The target is an HU family DNA-binding protein from unclassified Wolbachia.

Target sequence: MSKICGKTYIVDEVAKKLSIKKATVDEIYDAILDVAKCALSDGYRLNLQKIGTLHTVDRKERKSRNPQTGELMTIPQHKGIKFSISEALKESINET

Starting binder sequence: QKKDVDVFDIFIAAAIGLAVAAENGDDDILKVVTAPLKQLAKINKENGISKRFIKAIFKQFEKLVKRFVSGKLAEETTKVIKEKKKEILKSSQ

The two are predicted to dock like this:
């Protein structure tokens, strides 16, 4: 039900705002995400100003049952990502 | 823990600034590139940036220069970037 704002929309809007080619913004978009991925992989916090912060967390091994098959599975220790919303965004999305 | 806030923001601003300058035929490409590299060097000296993250940033910056800038200017700009990368990596912990 929710709409997805993907790469195409962002590239088109940024290209329009900056008056530069969509292809140029496409390359910048990919470069930004590659740098962001590397930062998170290296344990940095990724601060998306006005939006919030992404960071890695360690999740320990646990056991769970597959709700479709009932089969017991081991979910090994792994890294996850946690998002912490900014106060500014939290206020913005809750305004009437 | 503000390690990556300034670094990520600096890269974004630099990438956009490079693209705009290149599209406008701006002769200040070297200036546009040099300023953010100085900022990265300062952050690395004060707080430290992992070598892997430094390499990733510079890899993307060199890639963008090659795609947006042409000819002799692209060669000169890439040389400046590579020299600064070498300096920063030597001082990185």
């Amino acid at each position: 039900m929710s709409k997805i704002c993907g790469k195409t929309y962002i590239v088109d809007e940024v290209a329009k705002k900056l008056s530069i080619k969509k292809a140029t913004v496409d390359e910048i978009y990919d470069a930004i995400l590659d740098v962001a991925k590397c930062a998170l992989s290296d344990g940095y916090r990724l601060n998306l100003q006005k939006i919030g912060t992404l960071h890695t967390v360690d999740r320990k091994e646990r056991k769970s049952r597959n709700p479709q098959t009932g089969e017991l599975m081991t979910i090994p220790q792994h890294k996850g990502i946690k998002f912490s919303i900014s106060e500014a965004l939290k206020e913005s999305i809750n305004e009437t | 823990q503000k390690k990556d806030v300034d670094v990520f923001d600096i890269f974004i601003a630099a990438a956009i600034g490079l693209a705009v300058a290149a599209e406008n035929g701006d002769d200040d490409i070297l200036k546009v590139v040099t300023a953010p590299l100085k900022q990265l060097a300062k952050i690395n000296k004060e707080n430290g940036i992992s070598k892997r993250f430094i390499k990733a940033i510079f890899k993307q910056f060199e890639k963008l220069v090659k795609r947006f800038v042409s000819g002799k200017l692209a060669e000169e700009t890439t040389k400046v970037i590579k020299e600064k990368k070498k300096e920063i990596l030597k001082s990185s912990q």

All structures and outcomes here are computed predictions, not measurements.

## Round 1: positions 11 and 19

In our computational screen, methionine in place of the binder's Phe11 and glutamine in place of Ala19 were predicted to weaken binding greatly. In the parent, Phe11 lay against the target's Ala31, Ile32 and Val35, and Ala19 against its Ile28. The variant could not be docked reliably. Losing the ring or crowding a nonpolar spot could each be responsible.

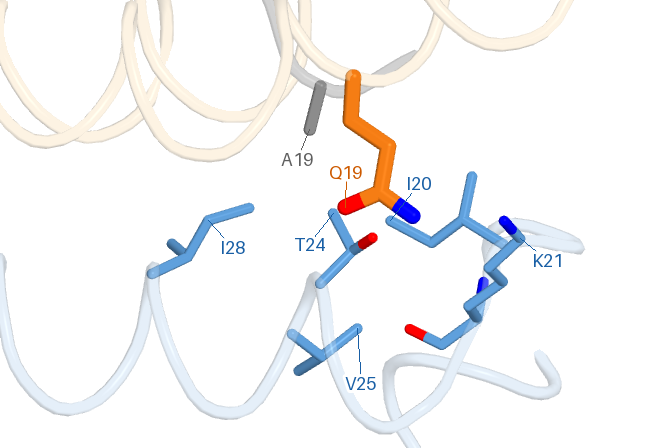
Glutamine in place of Ala19, overlaid on the parent's pose near target Thr24 and Ile28, with the old side chain gray, the new orange and target residues blue. Only one of the repeated predictions is pictured each time, with dashes for its possible hydrogen bonds; the discussion ignores those that don't recur across predictions.

## Round 2: positions 15 and 23

For this binder, glutamate in place of Ala15 and phenylalanine in place of Glu23 severely hindered predicted binding. Glu23 had touched the target's Ile20 and Lys21 and hydrogen-bonded to its Thr24 and Lys21 backbone. Phenylalanine cannot make those bonds, and Glu15 would bring charge near the target's Ile28, which Ala15 only grazed. No dependable complex emerged.

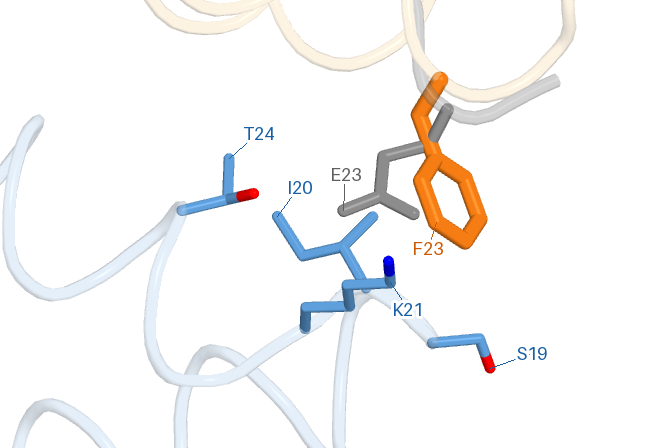
Phenylalanine in place of Glu23, near target Ile20, Lys21 and Thr24.

## Round 3: positions 11, 49 and 64

Bearing glutamate in place of both Phe11 and Leu64, and leucine in place of Ile49, the binder was predicted to bind far less strongly. Its placement became uncertain. Ile49 had been marginal, so the likelier cause was acid replacing Phe11 on its hydrophobic patch, or Leu64 beside the target's Ala31 and negatively charged Glu27.

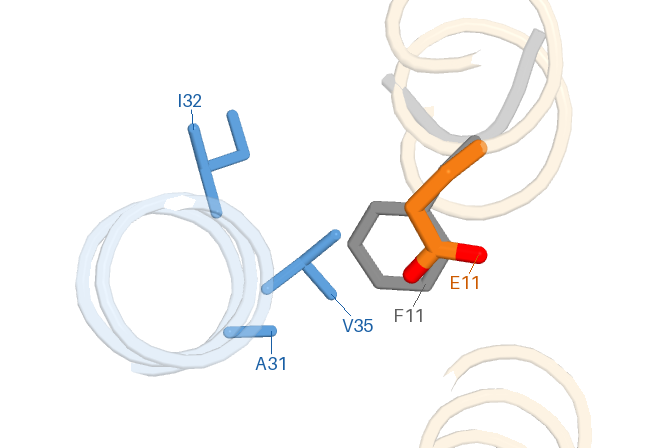
Glutamate in place of Phe11, near target Ala31, Ile32 and Val35.

## Round 4: positions 20 and 50

In the screen, tryptophan in place of Val20 and phenylalanine in place of Ser50 were predicted to weaken binding. Trp20 made fuller contact with the target's Ile20. Phe50 kept the backbone hydrogen bond to the target's Tyr44 and rested against Tyr44 and Asp42, but lost serine's bond to that aspartate. The added packing may not have repaid the loss.

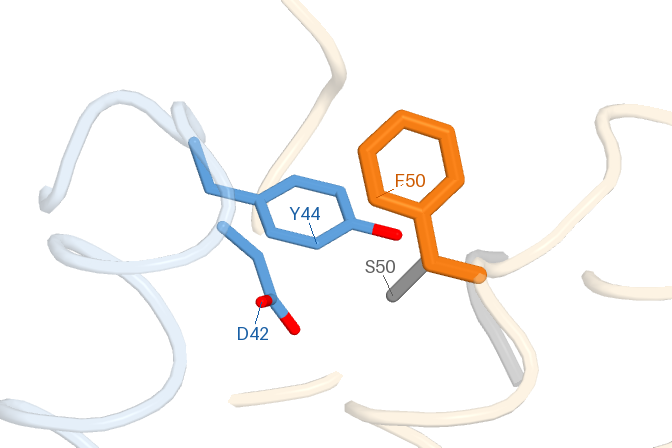
Phenylalanine in place of Ser50, near target Asp42 and Tyr44.

## Round 5: positions 19 and 67

For this binder, isoleucine in place of Ala19 and lysine in place of Arg67 sharply reduced predicted binding. No trustworthy pose was found. Lysine could in principle preserve Arg67's salt bridge to the target's Glu27, which suggested, without proving, that bulk at position 19 was the problem.

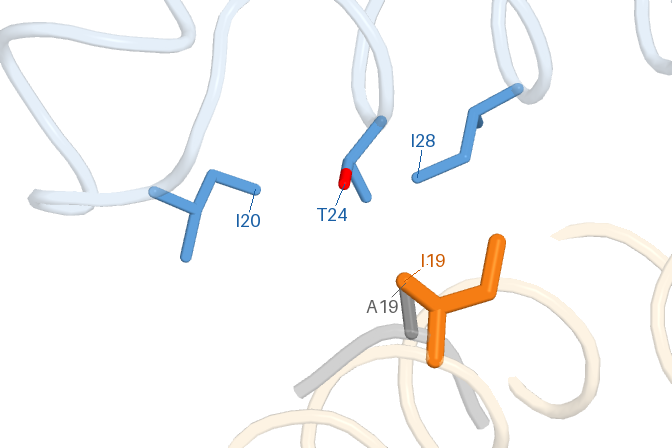
Isoleucine in place of Ala19, near target Ile20, Thr24 and Ile28.

## Round 6: positions 5, 23, 49 and 64

Bearing glutamate in place of Val5, valine in place of Ile49, and isoleucine in place of both Glu23 and Leu64, the binder was expected to bind much less strongly. It had no reliable placement. Val5 and Ile49 had made little or no contact, so suspicion fell on Glu23's missing hydrogen bonds or the altered branching at position 64.

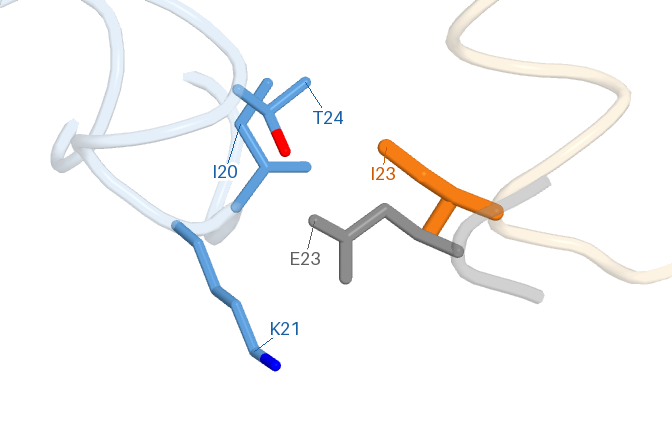
Isoleucine in place of Glu23, near target Ile20, Lys21 and Thr24.

## Round 7: positions 4, 23 and 67

In the screen, asparagine in place of Asp4, lysine in place of Glu23 and isoleucine in place of Arg67 were predicted to weaken binding. Asn4 reached the target's Tyr44. Lys23 exchanged glutamate's hydrogen bonds for one to the target's Ser19 backbone, while Ile67 touched the target's Glu27 without a salt bridge. The complex held, but the lost polar pairings probably outweighed the gains.

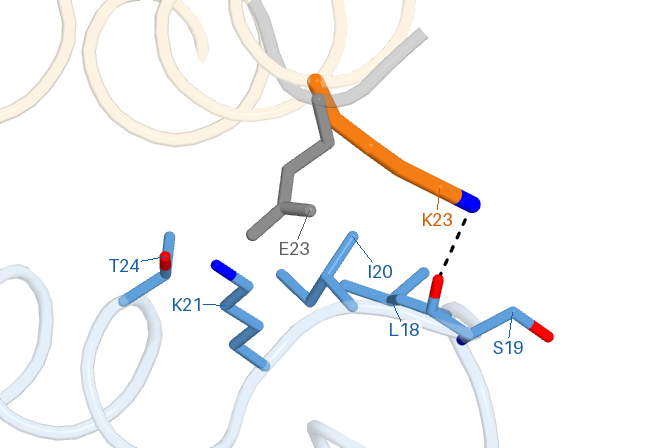
Lysine in place of Glu23, near target Ser19, Ile20, Lys21 and Thr24.

## Round 8: positions 4, 8 and 23

For this binder, tryptophan in place of both Asp4 and Glu23, with methionine in place of Phe8, greatly hindered predicted binding. Phe8 had nestled among the target's Ile32, Val35, Ala36 and Leu46, where flexible methionine might fit less well. With Glu23 also gone and no credible pose to inspect, the cause stayed open.

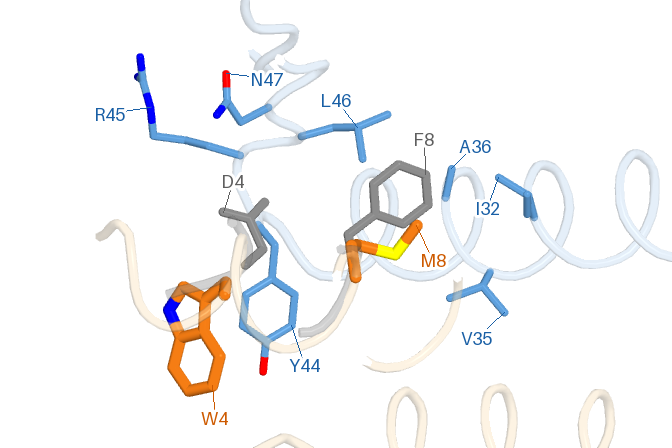
Methionine in place of Phe8 and tryptophan in place of Asp4, near target Ile32, Val35, Arg45 and Leu46.

## Round 9: positions 19, 23, 52 and 53

Bearing tyrosine in place of Ala19, lysine in place of Glu23, histidine in place of Arg52 and arginine in place of Phe53, the binder was predicted to bind far more weakly. It could not be placed with confidence. Arg52 had formed a salt bridge with the target's Asp42, and Phe53 had covered its Val35, Ala39 and Tyr44. Mostly neutral histidine and charged arginine seemed poorly suited to those respective roles, though any of the substitutions could have contributed.

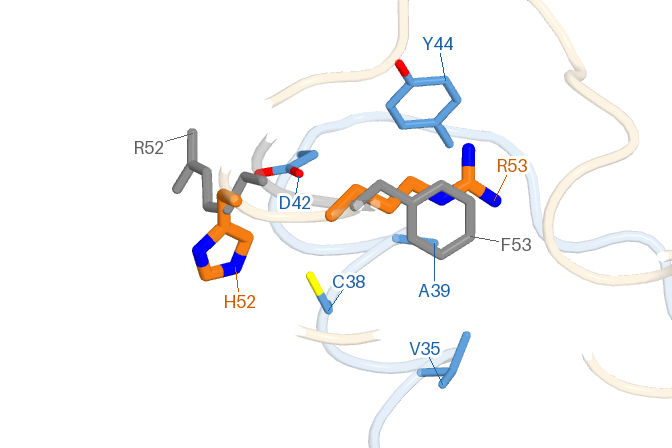
Arginine in place of Phe53 and histidine in place of Arg52, near target Val35, Ala39, Asp42 and Tyr44.

## Round 10: positions 8, 23 and 48

In the screen, leucine in place of both Phe8 and Gly48, with tyrosine in place of Glu23, was predicted to weaken binding greatly. The pose was unresolved. Gly48 had only brushed the target's Tyr44, although its loop may need glycine's flexibility. A smaller side chain at 8 and the missing carboxylate at 23 were also plausible causes.

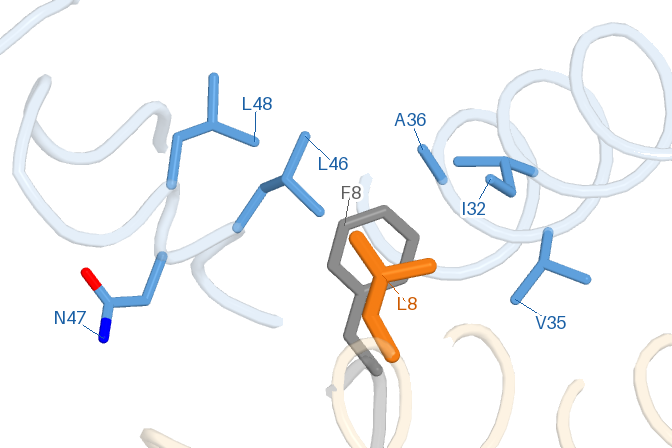
Leucine in place of Phe8, near target Ile32, Val35, Ala36 and Leu46.

## Round 11: positions 8 and 53

For this binder, arginine in place of Phe8 and leucine in place of Phe53 severely hindered modelled binding. No convincing complex formed. Leucine kept position 53 hydrophobic, whereas arginine would push a charge into Phe8's nonpolar site, making it the likelier culprit.

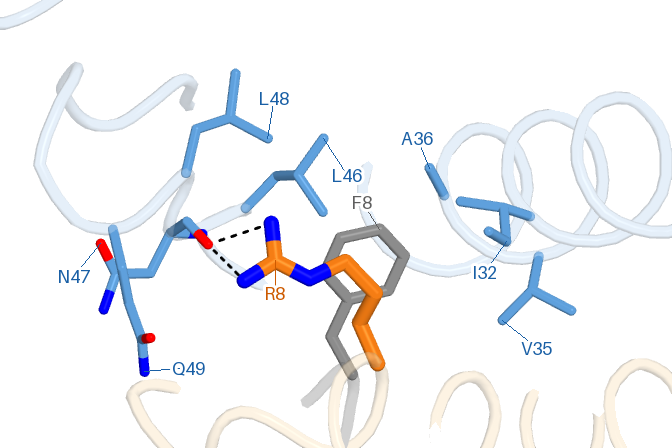
Arginine in place of Phe8, near target Ile32, Val35, Ala36 and Leu46.

## Round 12: positions 53 and 56

Bearing leucine in place of Phe53 and asparagine in place of Ala56, the binder was predicted to bind more strongly. Leu53 kept the target's Ala39 and Tyr44 and traded Val35 for Cys38, while the binder's Ile57 picked up Val35. Asn56 retained alanine's contact with Cys38 and added a hydrogen bond to the target's Asp34. Either could explain the gain, and Leu53's presence here further implicated Arg8 in round 11. This variant became the parent.

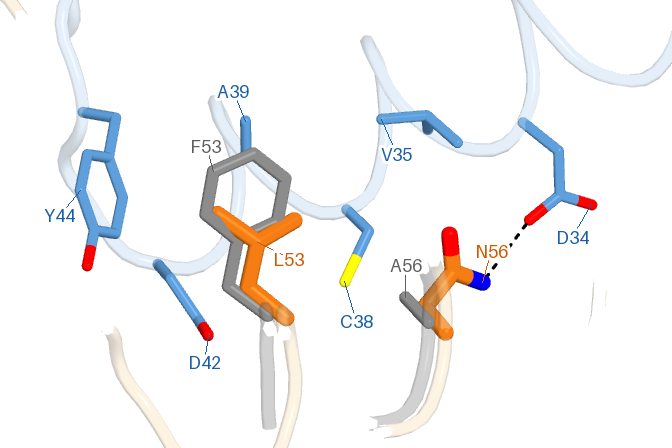
Leucine in place of Phe53 and asparagine in place of Ala56, near target Asp34, Val35, Cys38 and Tyr44.

## Round 13: positions 4, 11, 19 and 52

In the screen, glutamate in place of Asp4, arginine in place of Phe11, asparagine in place of Ala19 and tyrosine in place of Arg52 were predicted to weaken binding greatly. Docking was unreliable. In this parent, Asp4 and Arg52 formed salt bridges with the target's Arg45 and Asp42, respectively. Tyrosine could not keep the latter, and positions 11 and 19 now presented larger or more polar groups to hydrophobic surface.

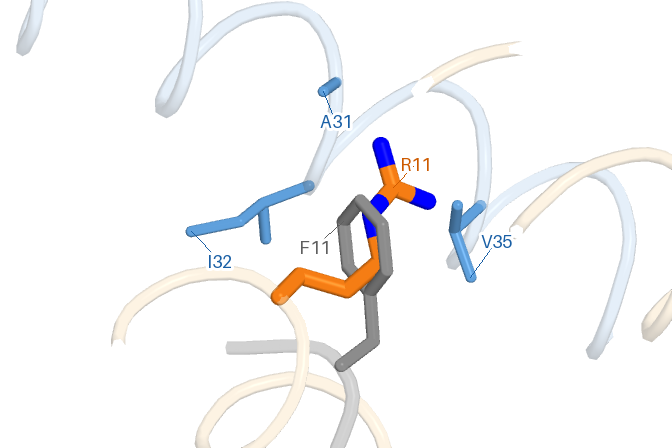
Arginine in place of Phe11, near target Ala31, Ile32 and Val35.

## Round 14: positions 19, 24 and 64

For this binder, glycine in place of Ala19, lysine in place of Asn24 and phenylalanine in place of Leu64 helped predicted binding. Gly19 only skimmed the target's Thr24 and Ile28, while Phe64 shifted from the target's Glu27 to Ile28, keeping Ala31. Unlike Asn24, Lys24 engaged the target, hydrogen-bonding to its Ser19 backbone. The binder's Val20 settled against target Ile20, though its Gln60 lost packing with target Asp34 and Val35. Glycine may have allowed a closer approach, but no substitution was isolated. All were carried forward.

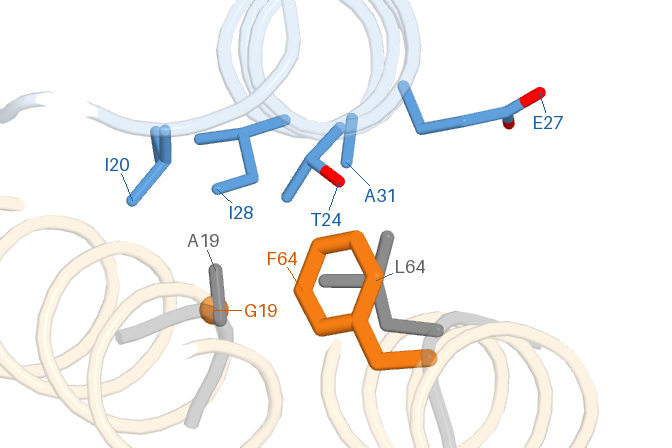
Phenylalanine in place of Leu64 and glycine in place of Ala19, near target Thr24, Glu27, Ile28 and Ala31.

## Round 15: positions 4, 60, 61 and 64

Bearing lysine in place of Asp4, asparagine in place of Gln60, and leucine in place of both Phe61 and Phe64, the binder was predicted to bind more strongly. Gln60 had touched only the target's Ala31; the shorter Asn60 also reached Val35 and hydrogen-bonded to Asp34. The binder's Lys59 gained a salt bridge to that same aspartate, and Leu64 returned to target Glu27 and Ala31. Positions 4 and 61 had no consistent contact before or after, so the pairing around Asp34 seemed the best explanation. This became the parent.

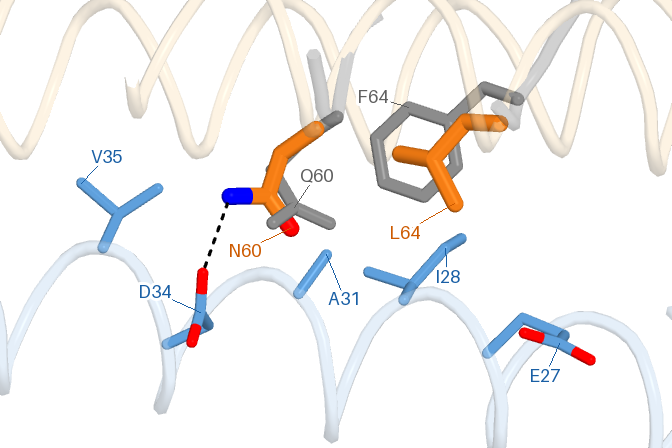
Asparagine in place of Gln60 and leucine in place of Phe64, near target Glu27, Ala31, Asp34 and Val35.

## Round 16: positions 24, 50 and 67

In the screen, arginine in place of Lys24, isoleucine in place of Ser50 and tyrosine in place of Arg67 were predicted to weaken binding. Arg24 bonded to the target's Leu18 backbone instead of Ser19. Ile50 and Tyr67 still touched the target's Asp42 and Glu27, respectively, but without the hydrogen bond and salt bridge. The binder's Val20 and Arg52 also lost contact with target Ile20 and Cys38. As in rounds 4 and 7, packing appeared a poor exchange for polar bonds to these acids.

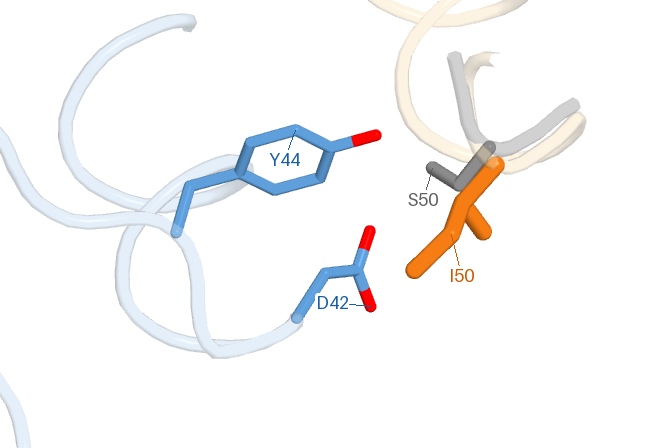
Isoleucine in place of Ser50, near target Asp42 and Tyr44.

## What the predictions favor

The round 15 design was best overall, with a confidently modelled interface and far better predicted binding than the start. It carried Lys4, Gly19, Lys24, Leu53, Asn56, Asn60 and Leu61.

Final sequence: QKKKVDVFDIFIAAAIGLGVAAEKGDDDILKVVTAPLKQLAKINKENGISKRLIKNIFKNLEKLVKRFVSGKLAEETTKVIKEKKKEILKSSQ

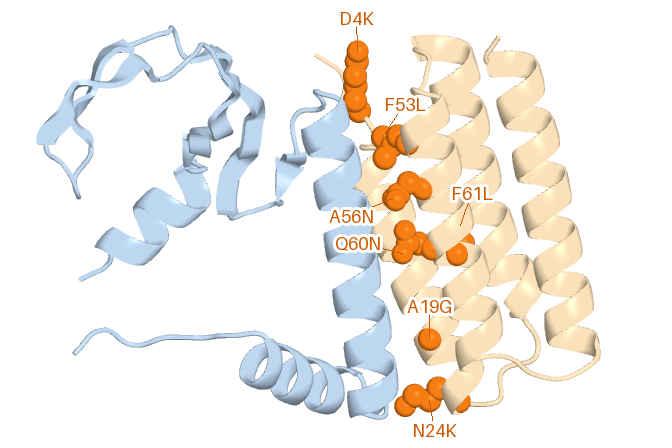
The final complex, with the target pale blue, the binder pale orange and side chains differing from the start as orange spheres.

The predictions favored a hydrophobic center: the binder's Phe8, Phe11 and Ile12 over the target's Ala31, Ile32, Val35, Ala36 and Leu46. Binder Leu53, Ile57, Leu64 and Phe68 extended that cover along the target's helix, and position 64 accepted leucine or phenylalanine. Position 19 did best as alanine or glycine.

Around this center, they favored polar partners for the target's acids: Arg67 for Glu27; Asn56, Lys59 and Asn60 for Asp34; and Ser50 and Arg52 for Asp42. Binder Glu23 and Lys24 held the target's Ser19 to Thr24 stretch through hydrogen bonds, and binder Asp9 bonded to target Gln49.

The predictions argued against replacing Phe8, Phe11 or Glu23, enlarging position 19, charging the hydrophobic center, or trading polar bonds for bulk. Because substitutions always came in groups, these preferences remain inferences.